The target is a deaminase from Actinomycetota, possibly a single domain of it, with the sequence: MPFIRAWRYDVSQPVAHYSASYRAGDLLFVSGQLGLADGSLVEGVELQTAQALTNAQGVLMDHGLTLADVVKCTVFMTDIENFSTINSVYADAFGEHRPSRSAIAVKALPLGGLVEIEAIAHISSP

The starting nanobody, numbered sequentially along its chain, is: QVQLQESGGGLVQAGGSLRLSCAASGSIGNVLYTGWYRQAPGKEREFVAAIFRSGRTHYADSVKGRFTISRDNAKNTVYLQMNSLKPEDTAVYYCAVHKLSPNPSLYWGQGTQVTVSS

Co-folded model of the target and the binder:
Amino acid sequence: MPFIRAWRYDVSQPVAHYSASYRAGDLLFVSGQLGLADGSLVEGVELQTAQALTNAQGVLMDHGLTLADVVKCTVFMTDIENFSTINSVYADAFGEHRPSRSAIAVKALPLGGLVEIEAIAHISSP
Amino acid sequence: QVQLQESGGGLVQAGGSLRLSCAASGSIGNVLYTGWYRQAPGKEREFVAAIFRSGRTHYADSVKGRFTISRDNAKNTVYLQMNSLKPEDTAVYYCAVHKLSPNPSLYWGQGTQVTVSS
Repeated sequence: MPFIRAWRYDVSQPVAHYSASYRAGDLLFVSGQLGLADGSLVEGVELQTAQALTNAQGVLMDHGLTLADVVKCTVFMTDIENFSTINSVYADAFGEHRPSRSAIAVKALPLGGLVEIEAIAHISSP
Repeated sequence: QVQLQESGGGLVQAGGSLRLSCAASGSIGNVLYTGWYRQAPGKEREFVAAIFRSGRTHYADSVKGRFTISRDNAKNTVYLQMNSLKPEDTAVYYCAVHKLSPNPSLYWGQGTQVTVSS
């Protein structure tokens, strides 16, 4: 069998050498999501944050999970001055759920993105 | 299966006002924001305004101070009050709902025409 265990199914055709998500035991690792809609970045950090979280939700739902199952988020941004704005949208999406989190400013993100969000979720047995 | 119906478009003279409405029906779901986008002939669709679940609002720079987005949760309706209209505001205005679930995506109405004469 292959050296890397593939997921049960592909969510979309890969555009690079990685998977949208990867299951390891009871954890689902969700690849970092940019604020892409229909192949293009939406305009501005607020909408990109909303779109990145929505994209992550889509990956989770392909596995029967939602943002409520997320146990760790990492939020990458290209400008720390955007933190409060990103945090406001993030809070709207998670509501009462408060997963553990790292938030960090980086030099750049792919495609000129302003924010990227990756997640780790816990899988409940069916 | 969220369905969006825009209304309130029309012809108005420069300096005038219009109020657009976006009524949501069907399976509305878990909505992160409702917003307005517009598309002028020969141009790309552009963001205009959004109202988030928390009630926080965001506006494109070109409309800030002239347009106001608001929401009536009891009617599942979002409004765009457009004041001090300019010929540059002429476009088809689309309501959009950004859903987190089910089926996370941006969902669009059919659009309503706004024409601002000089």

Every structure described here, and every rise, fall or lack of change in binding, is a computed estimate rather than a measurement.

The first round changes the binder's Phe52 to Arg. This CDR2 phenylalanine rests against the target's Glu46 and Val89. Computed binding goes down sharply, and no reliable pose emerges. Despite the acidic neighbor, a flexible, charged chain is probably a poor replacement for a flat hydrophobic ring. The starting design remains the current lead.

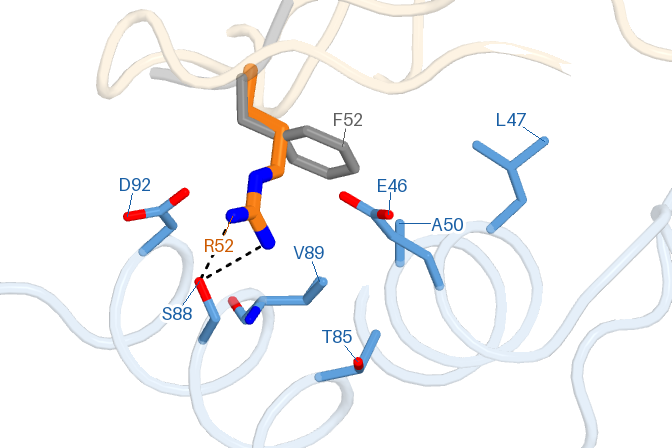
Phe52 to Arg near the target's Glu46 and Val89, with the old side chain gray, the new one orange and target residues blue. Throughout, dashed lines are the polar contacts of just the one model drawn; a bond that most other predictions lack is treated as absent in the text.

Round two changes Ser105 to Gly in CDR3, where the serine only grazes the target's Thr54. Computed binding is essentially unchanged. Glycine brushes the target's Trp7 and Thr54, suggesting a peripheral position with little to lose. Serine stays.

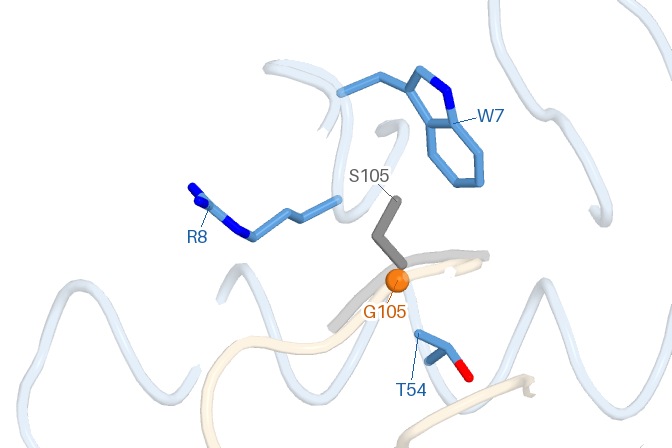
Ser105 to Gly, with the target's Trp7, Arg8 and Thr54.

Round three pairs His98 to Leu with Pro104 to Gly, both in CDR3. The histidine lies against the target's Ala50, Gln51 and Thr54 and hydrogen-bonds to Thr54, while the proline touches Gln57 and Met61. The variant is expected to be a weaker binder and is set aside. Its placement is uncertain. Trading rigid proline for glycine may loosen the loop, but this round cannot separate the two effects.

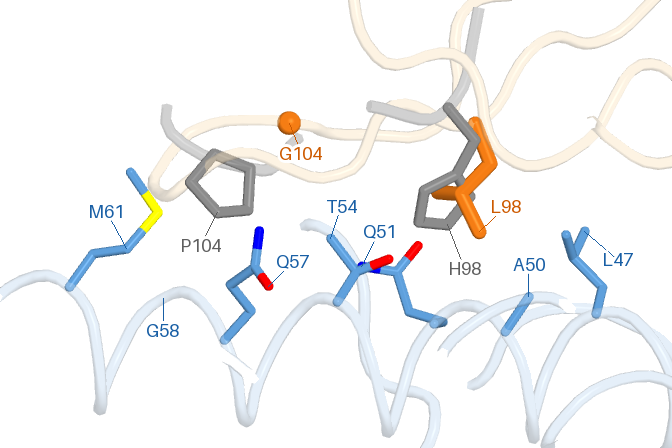
His98 to Leu and Pro104 to Gly, with the target's Ala50, Gln51, Thr54, Gln57 and Met61.

Round four combines His98 to Leu with Ser101 to Asp. The histidine again starts on the target's Ala50, Gln51 and Thr54, and the CDR3 serine just reaches Gln57. Computed binding goes up markedly, making this the current lead. Leu98 covers the same patch without the hydrogen bond, and Asp101 meets the target's Met61. The binder also gains backbone-mediated hydrogen bonds from Phe47 to the target's Glu43 and from Arg53 to Ala93, while Leu100 slips off Ala93. Leucine may suit the nonpolar parts of this helical surface, though neither substitution is tested alone.

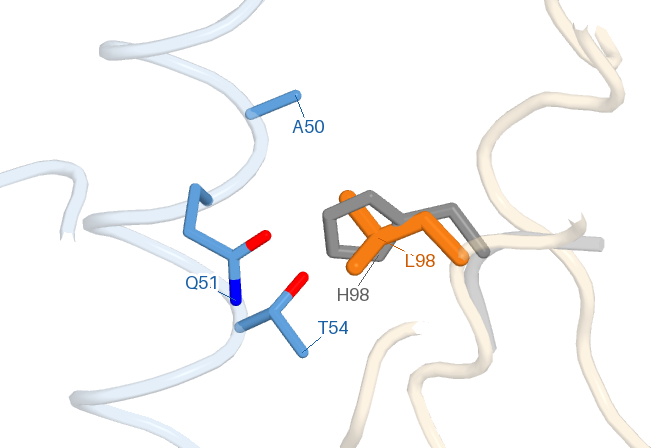
His98 to Leu beside the target's Ala50, Gln51 and Thr54.

Round five changes Pro102 to Arg at a CDR3 position that skims the target's Met61. The result is expected to be a stronger binder and becomes the current lead. Arginine lies along Met61, hydrogen-bonds to its backbone and forms a salt bridge with the target's Asp62. Its long stem and charged tip plausibly exploit a surface that proline could hardly reach. Nearby contacts shift: Leu100 returns to the target's Ala93 and Pro104 trades contact with Thr54 for a backbone hydrogen bond to Gln51, while the Phe47 bond to Glu43 and the Asp101 contact with Met61 disappear.

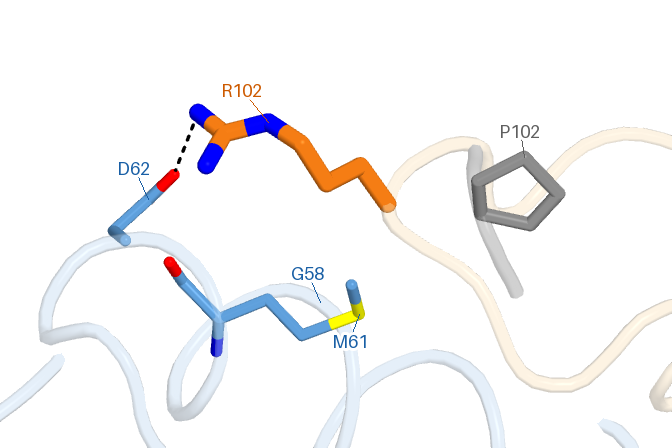
Pro102 to Arg with the target's Gly58, Met61 and Asp62, the old binder superimposed on the new pose.

Round six makes two CDR2 substitutions, Phe52 to Val and Arg56 to Glu. The phenylalanine sits on the target's Glu46 and Val89, and the arginine leans on Ser88. Computed binding goes down steeply, so both are discarded. No dependable complex is predicted. Valine may leave space unfilled, and glutamate may be repelled by the target's Glu46, but their shares of the loss are unknown.

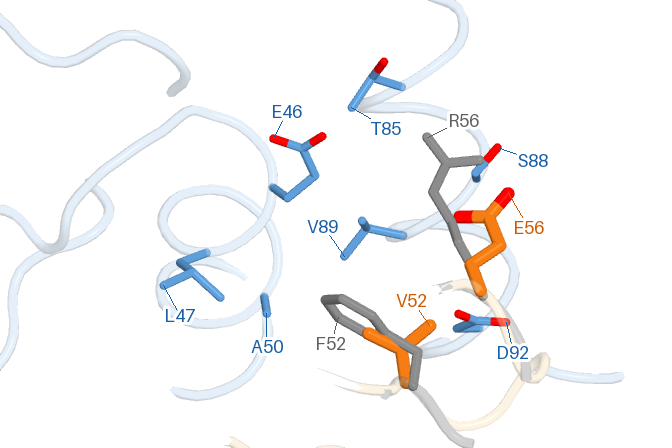
Phe52 to Val and Arg56 to Glu, overlaid on the earlier pose, with the target's Glu46, Ser88 and Val89.

Round seven tries Leu32 to Tyr and Arg102 to Tyr. The CDR1 leucine nestles among the target's Ala50, Asp92 and Ala93, while the arginine holds Met61 and Asp62. This design is expected to be a far weaker binder, and the current lead stands. With no trustworthy pose to inspect, the likely causes are crowding at position 32, loss of the salt bridge at 102, or both.

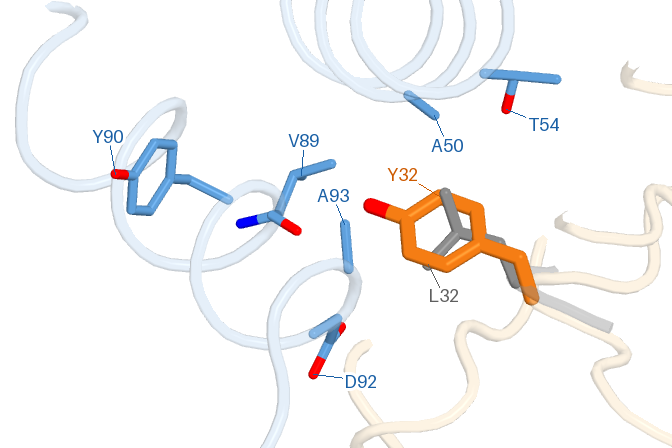
Leu32 to Tyr, overlaid on the earlier pose, with the target's Ala50, Asp92 and Ala93.

In round eight the substitution is Tyr33 to Leu, replacing a CDR1 ring that covers the target's Leu47 and Ala50. Computed binding goes down heavily, and tyrosine is retained. Leucine hardly reaches either residue, and a new contact between the binder's Pro104 and the target's Asn55 does not compensate. Hydrophobic character alone seems insufficient here, as the side chain must also span the gap.

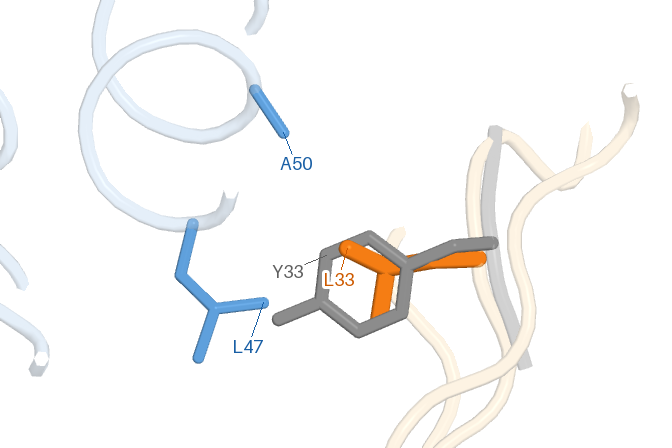
Tyr33 to Leu, with the target's Leu47 and Ala50.

Round nine changes Arg53 to Leu. This CDR2 arginine hydrogen-bonds to the backbone of the target's Asp92 and Ala93. A much weaker binder is expected, so arginine stays. Leucine still touches Asp92 but cannot donate side-chain hydrogen bonds. Backbone carbonyls near the end of a helix often lack partners, which probably explains the value of a donor here.

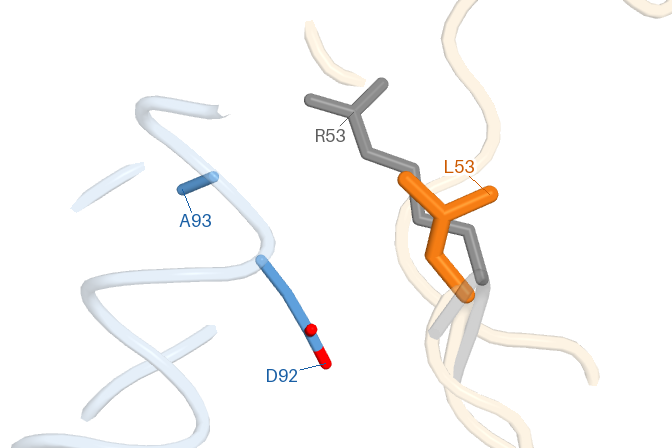
Arg53 to Leu, with the target's Asp92 and Ala93.

Round ten joins Leu32 to Thr with Ser54 to Gly. The leucine contacts the target's Ala50, Asp92 and Ala93, and the CDR2 serine hydrogen-bonds to Asp92. Computed binding goes down a long way, and neither substitution is kept. The model finds no convincing arrangement. Threonine offers less hydrophobic surface and glycine has no hydroxyl, so either could undermine the hold around Asp92.

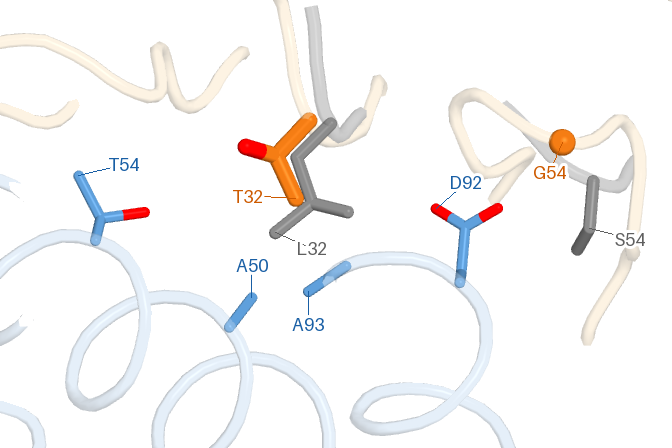
Leu32 to Thr and Ser54 to Gly, with the target's Ala50, Thr54, Asp92 and Ala93.

Round eleven tests Phe52 to His with Leu100 to Asp. Phe52 rests on the target's Glu46 and Val89, while Leu100 in CDR3 lies on Thr54 and Ala93 and makes a backbone hydrogen bond with Gln57. The pair is expected to give a substantially weaker binder and is dropped. The nanobody docks differently, with His52 against the target's Asp62, His63 and Gly64, and Asp100 without a stable partner. Making both hydrophobic positions polar may remove support for the original pose.

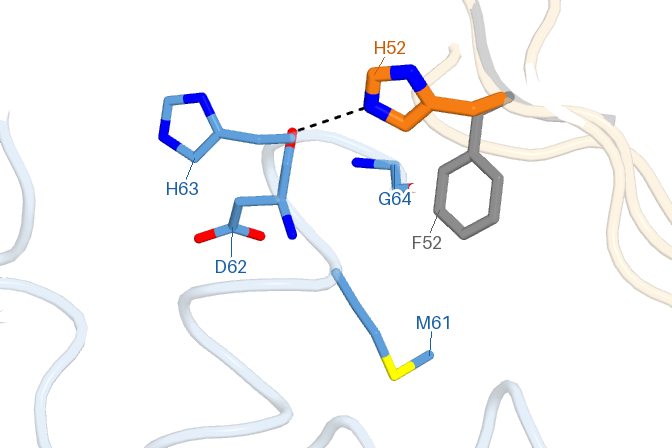
Phe52 to His with the target's Asp62, His63 and Gly64, the old binder superimposed on the new pose.

Round twelve changes His58 to Val in CDR2, where the histidine both touches and hydrogen-bonds to the target's Glu46. Computed binding goes up, and this becomes the current lead. Valine stays against Glu46 without the hydrogen bond, and the binder's Pro104 picks up the target's Asn55. The contacts do not clearly explain the gain, although an exposed hydrogen bond can be worth little when water competes for both partners.

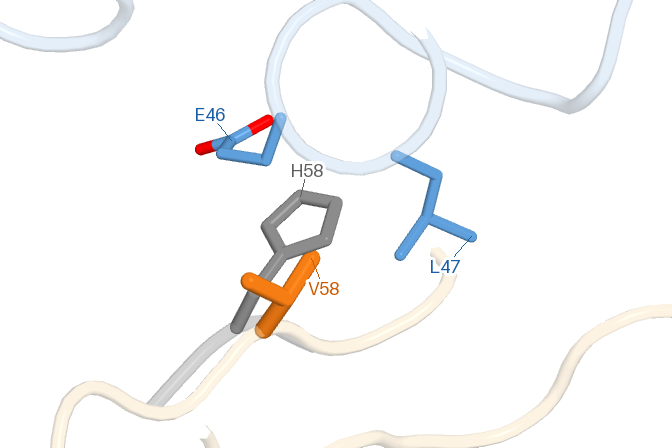
His58 to Val, with the target's Glu46 and Leu47.

Round thirteen tries Ser105 to Asn, with the serine now in glancing contact with the target's Asp38. Computed binding holds about level, so the current lead is unchanged. Asparagine is just as marginal against Asp38, and Pro104 loses the target's Asn55. As with glycine, position 105 appears to contribute little.

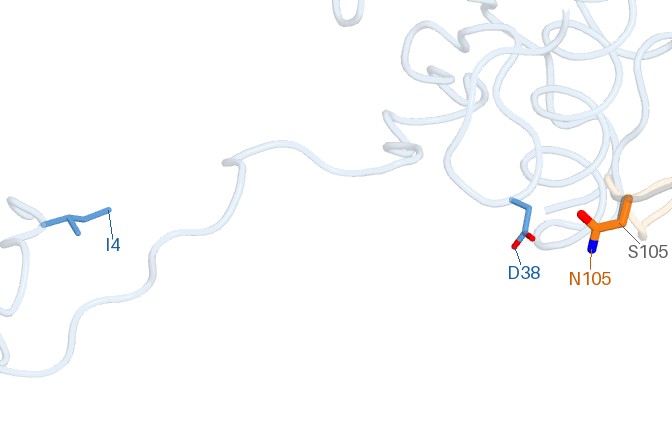
Ser105 to Asn, with the target's Ile4 and Asp38.

Round fourteen changes Phe52 to Lys. In the current lead, the ring sits against the target's Leu47, Ala50 and Val89. The variant is expected to be a far weaker binder and is not kept. No pose can be assigned with confidence. Like arginine, lysine probably matches this hydrophobic patch poorly in both shape and charge.

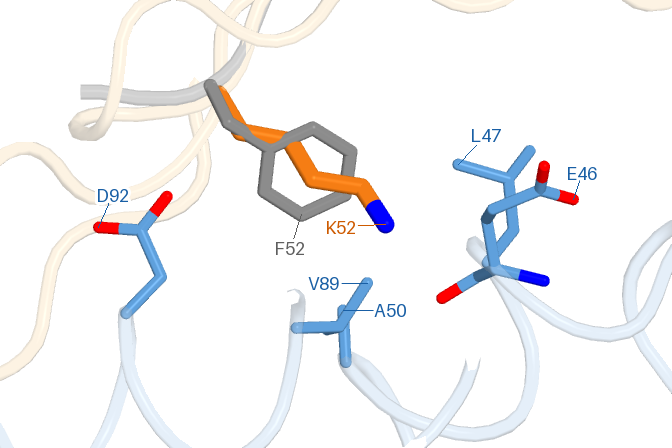
Phe52 to Lys, overlaid on the earlier pose, with the target's Leu47, Ala50 and Val89.

Round fifteen introduces Leu100 to Arg and Pro104 to Arg. The leucine contacts the target's Thr54, Gln57 and Ala93, while the proline touches Asn55 and has a backbone hydrogen bond with Gln51. Computed binding goes down sharply, and both are rejected. Yet Arg100 hydrogen-bonds to the target's Ala93 backbone, and Arg104 bonds to the Gly58 backbone and forms a salt bridge with Asp62. Meanwhile position 100 leaves Thr54, the binder's Leu32 loses Asp92, and Arg53 loses its bond to Ala93. The new polar contacts may come at the expense of more valuable existing ones.

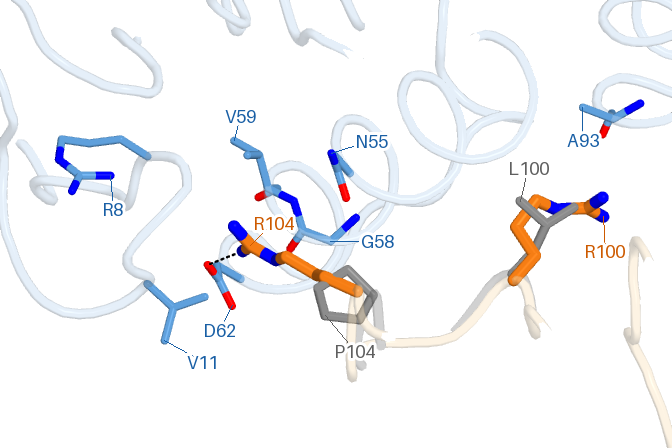
Leu100 to Arg and Pro104 to Arg, with the target's Asn55, Gly58, Asp62 and Ala93.

Round sixteen combines Arg53 to Lys with Arg102 to Val. Arg53 bonds to the backbone of the target's Asp92 and Ala93 and now also pairs with the charge of Asp92, while Arg102 engages Met61 and Asp62. A weaker binder is expected, so both arginines remain. Lysine keeps the Asp92 backbone bond but loses the Ala93 bond and the salt bridge, and valine scarcely touches Met61. The binder's Leu98 and Pro104 also lose the target's Gln51. Arginine's reach and broad hydrogen-bonding tip may matter at either site.

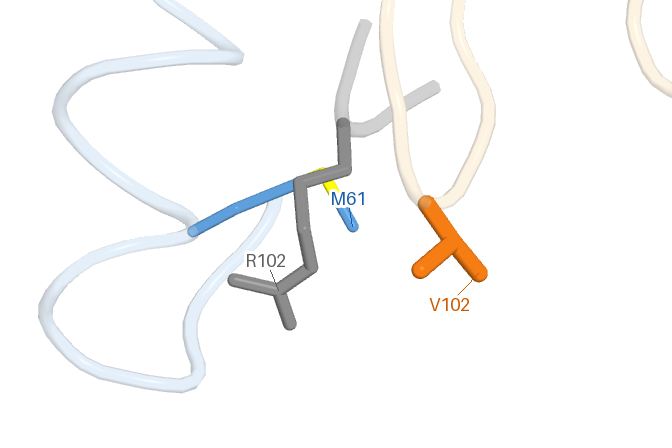
Arg102 to Val beside the target's Met61, the old binder superimposed on the new pose.

Round seventeen changes Lys99 to Arg, at a CDR3 position that only brushes the target's Thr54. Computed binding is about the same, and lysine stays. Arginine makes the same faint contact, while neighboring Leu100 exchanges its hydrogen bond with the target's Gln57 for simple packing. A like-charged swap probably matters little this far from the target.

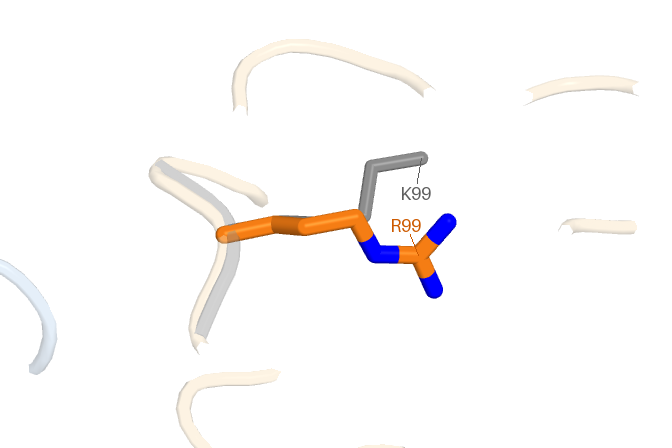
Lys99 to Arg, with no target residue near enough to be drawn.

Round eighteen changes Phe52 to Trp, replacing the ring that lies on the target's Leu47, Ala50 and Val89. Computed binding goes down steeply, and phenylalanine is retained. The prediction settles on no credible pose. Tryptophan is aromatic but may be too large, which, with the other substitutions here, suggests that the site selects for size and shape as well as hydrophobicity.

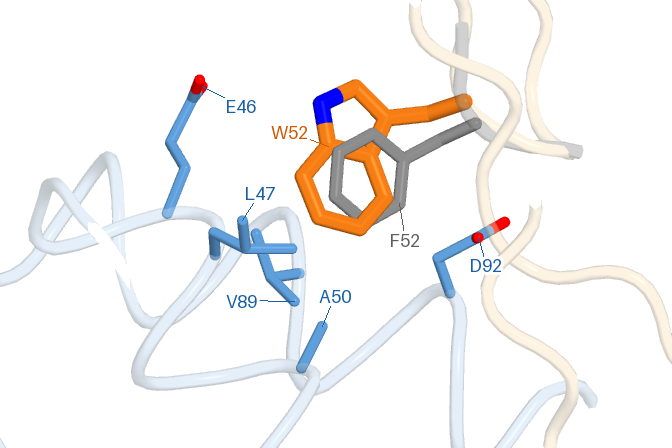
Phe52 to Trp, with the target's Leu47, Ala50 and Val89.

The best design overall is the one from round twelve, carrying His58 to Val, His98 to Leu, Ser101 to Asp and Pro102 to Arg. Its interface is confidently modelled, and it is expected to be a much stronger binder than the start. Its sequence is: QVQLQESGGGLVQAGGSLRLSCAASGSIGNVLYTGWYRQAPGKEREFVAAIFRSGRTVYADSVKGRFTISRDNAKNTVYLQMNSLKPEDTAVYYCAVLKLDRNPSLYWGQGTQVTVSS

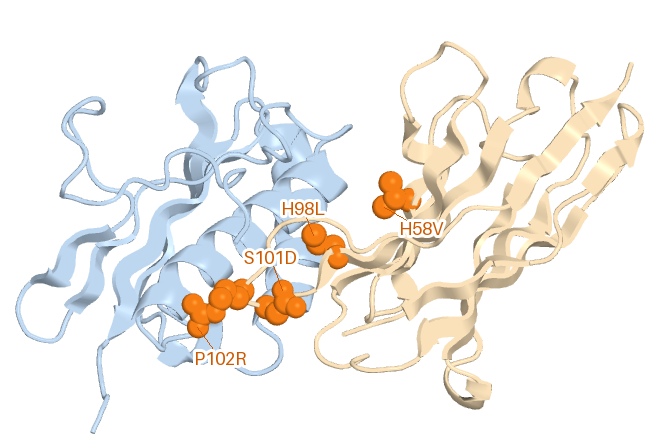
The whole final complex, with the target pale blue, the binder pale orange and the side chains that differ from the start as orange spheres.

The predictions favor a binder that covers the target's helical face with well-fitted hydrophobic side chains and places polar groups around them. The target's Leu47, Ala50 and Val89 are best served by the binder's Tyr33 and Phe52, with framework Phe47 also on Leu47. Leucines at binder positions 32, 98 and 100 extend this cover across the target's Ala50, Gln51, Thr54 and Ala93, although the evidence for each comes from paired substitutions. Against the target's Glu46, valine at 58 is preferred to histidine.

At the edges, the predictions favor arginine at binder position 53 for the target's Asp92 and Ala93, with Ser54 also bonding to Asp92, and arginine at 102 for Met61 and Asp62. Binder positions 99 and 105 tolerate the substitutions tried but gain nothing. The changes to avoid are charge or extra bulk at 52, a shorter side chain at 33 and loss of the hydrogen-bond donor at 53. Replacing Pro104 or the contact leucines also looks risky, even when it creates a new salt bridge.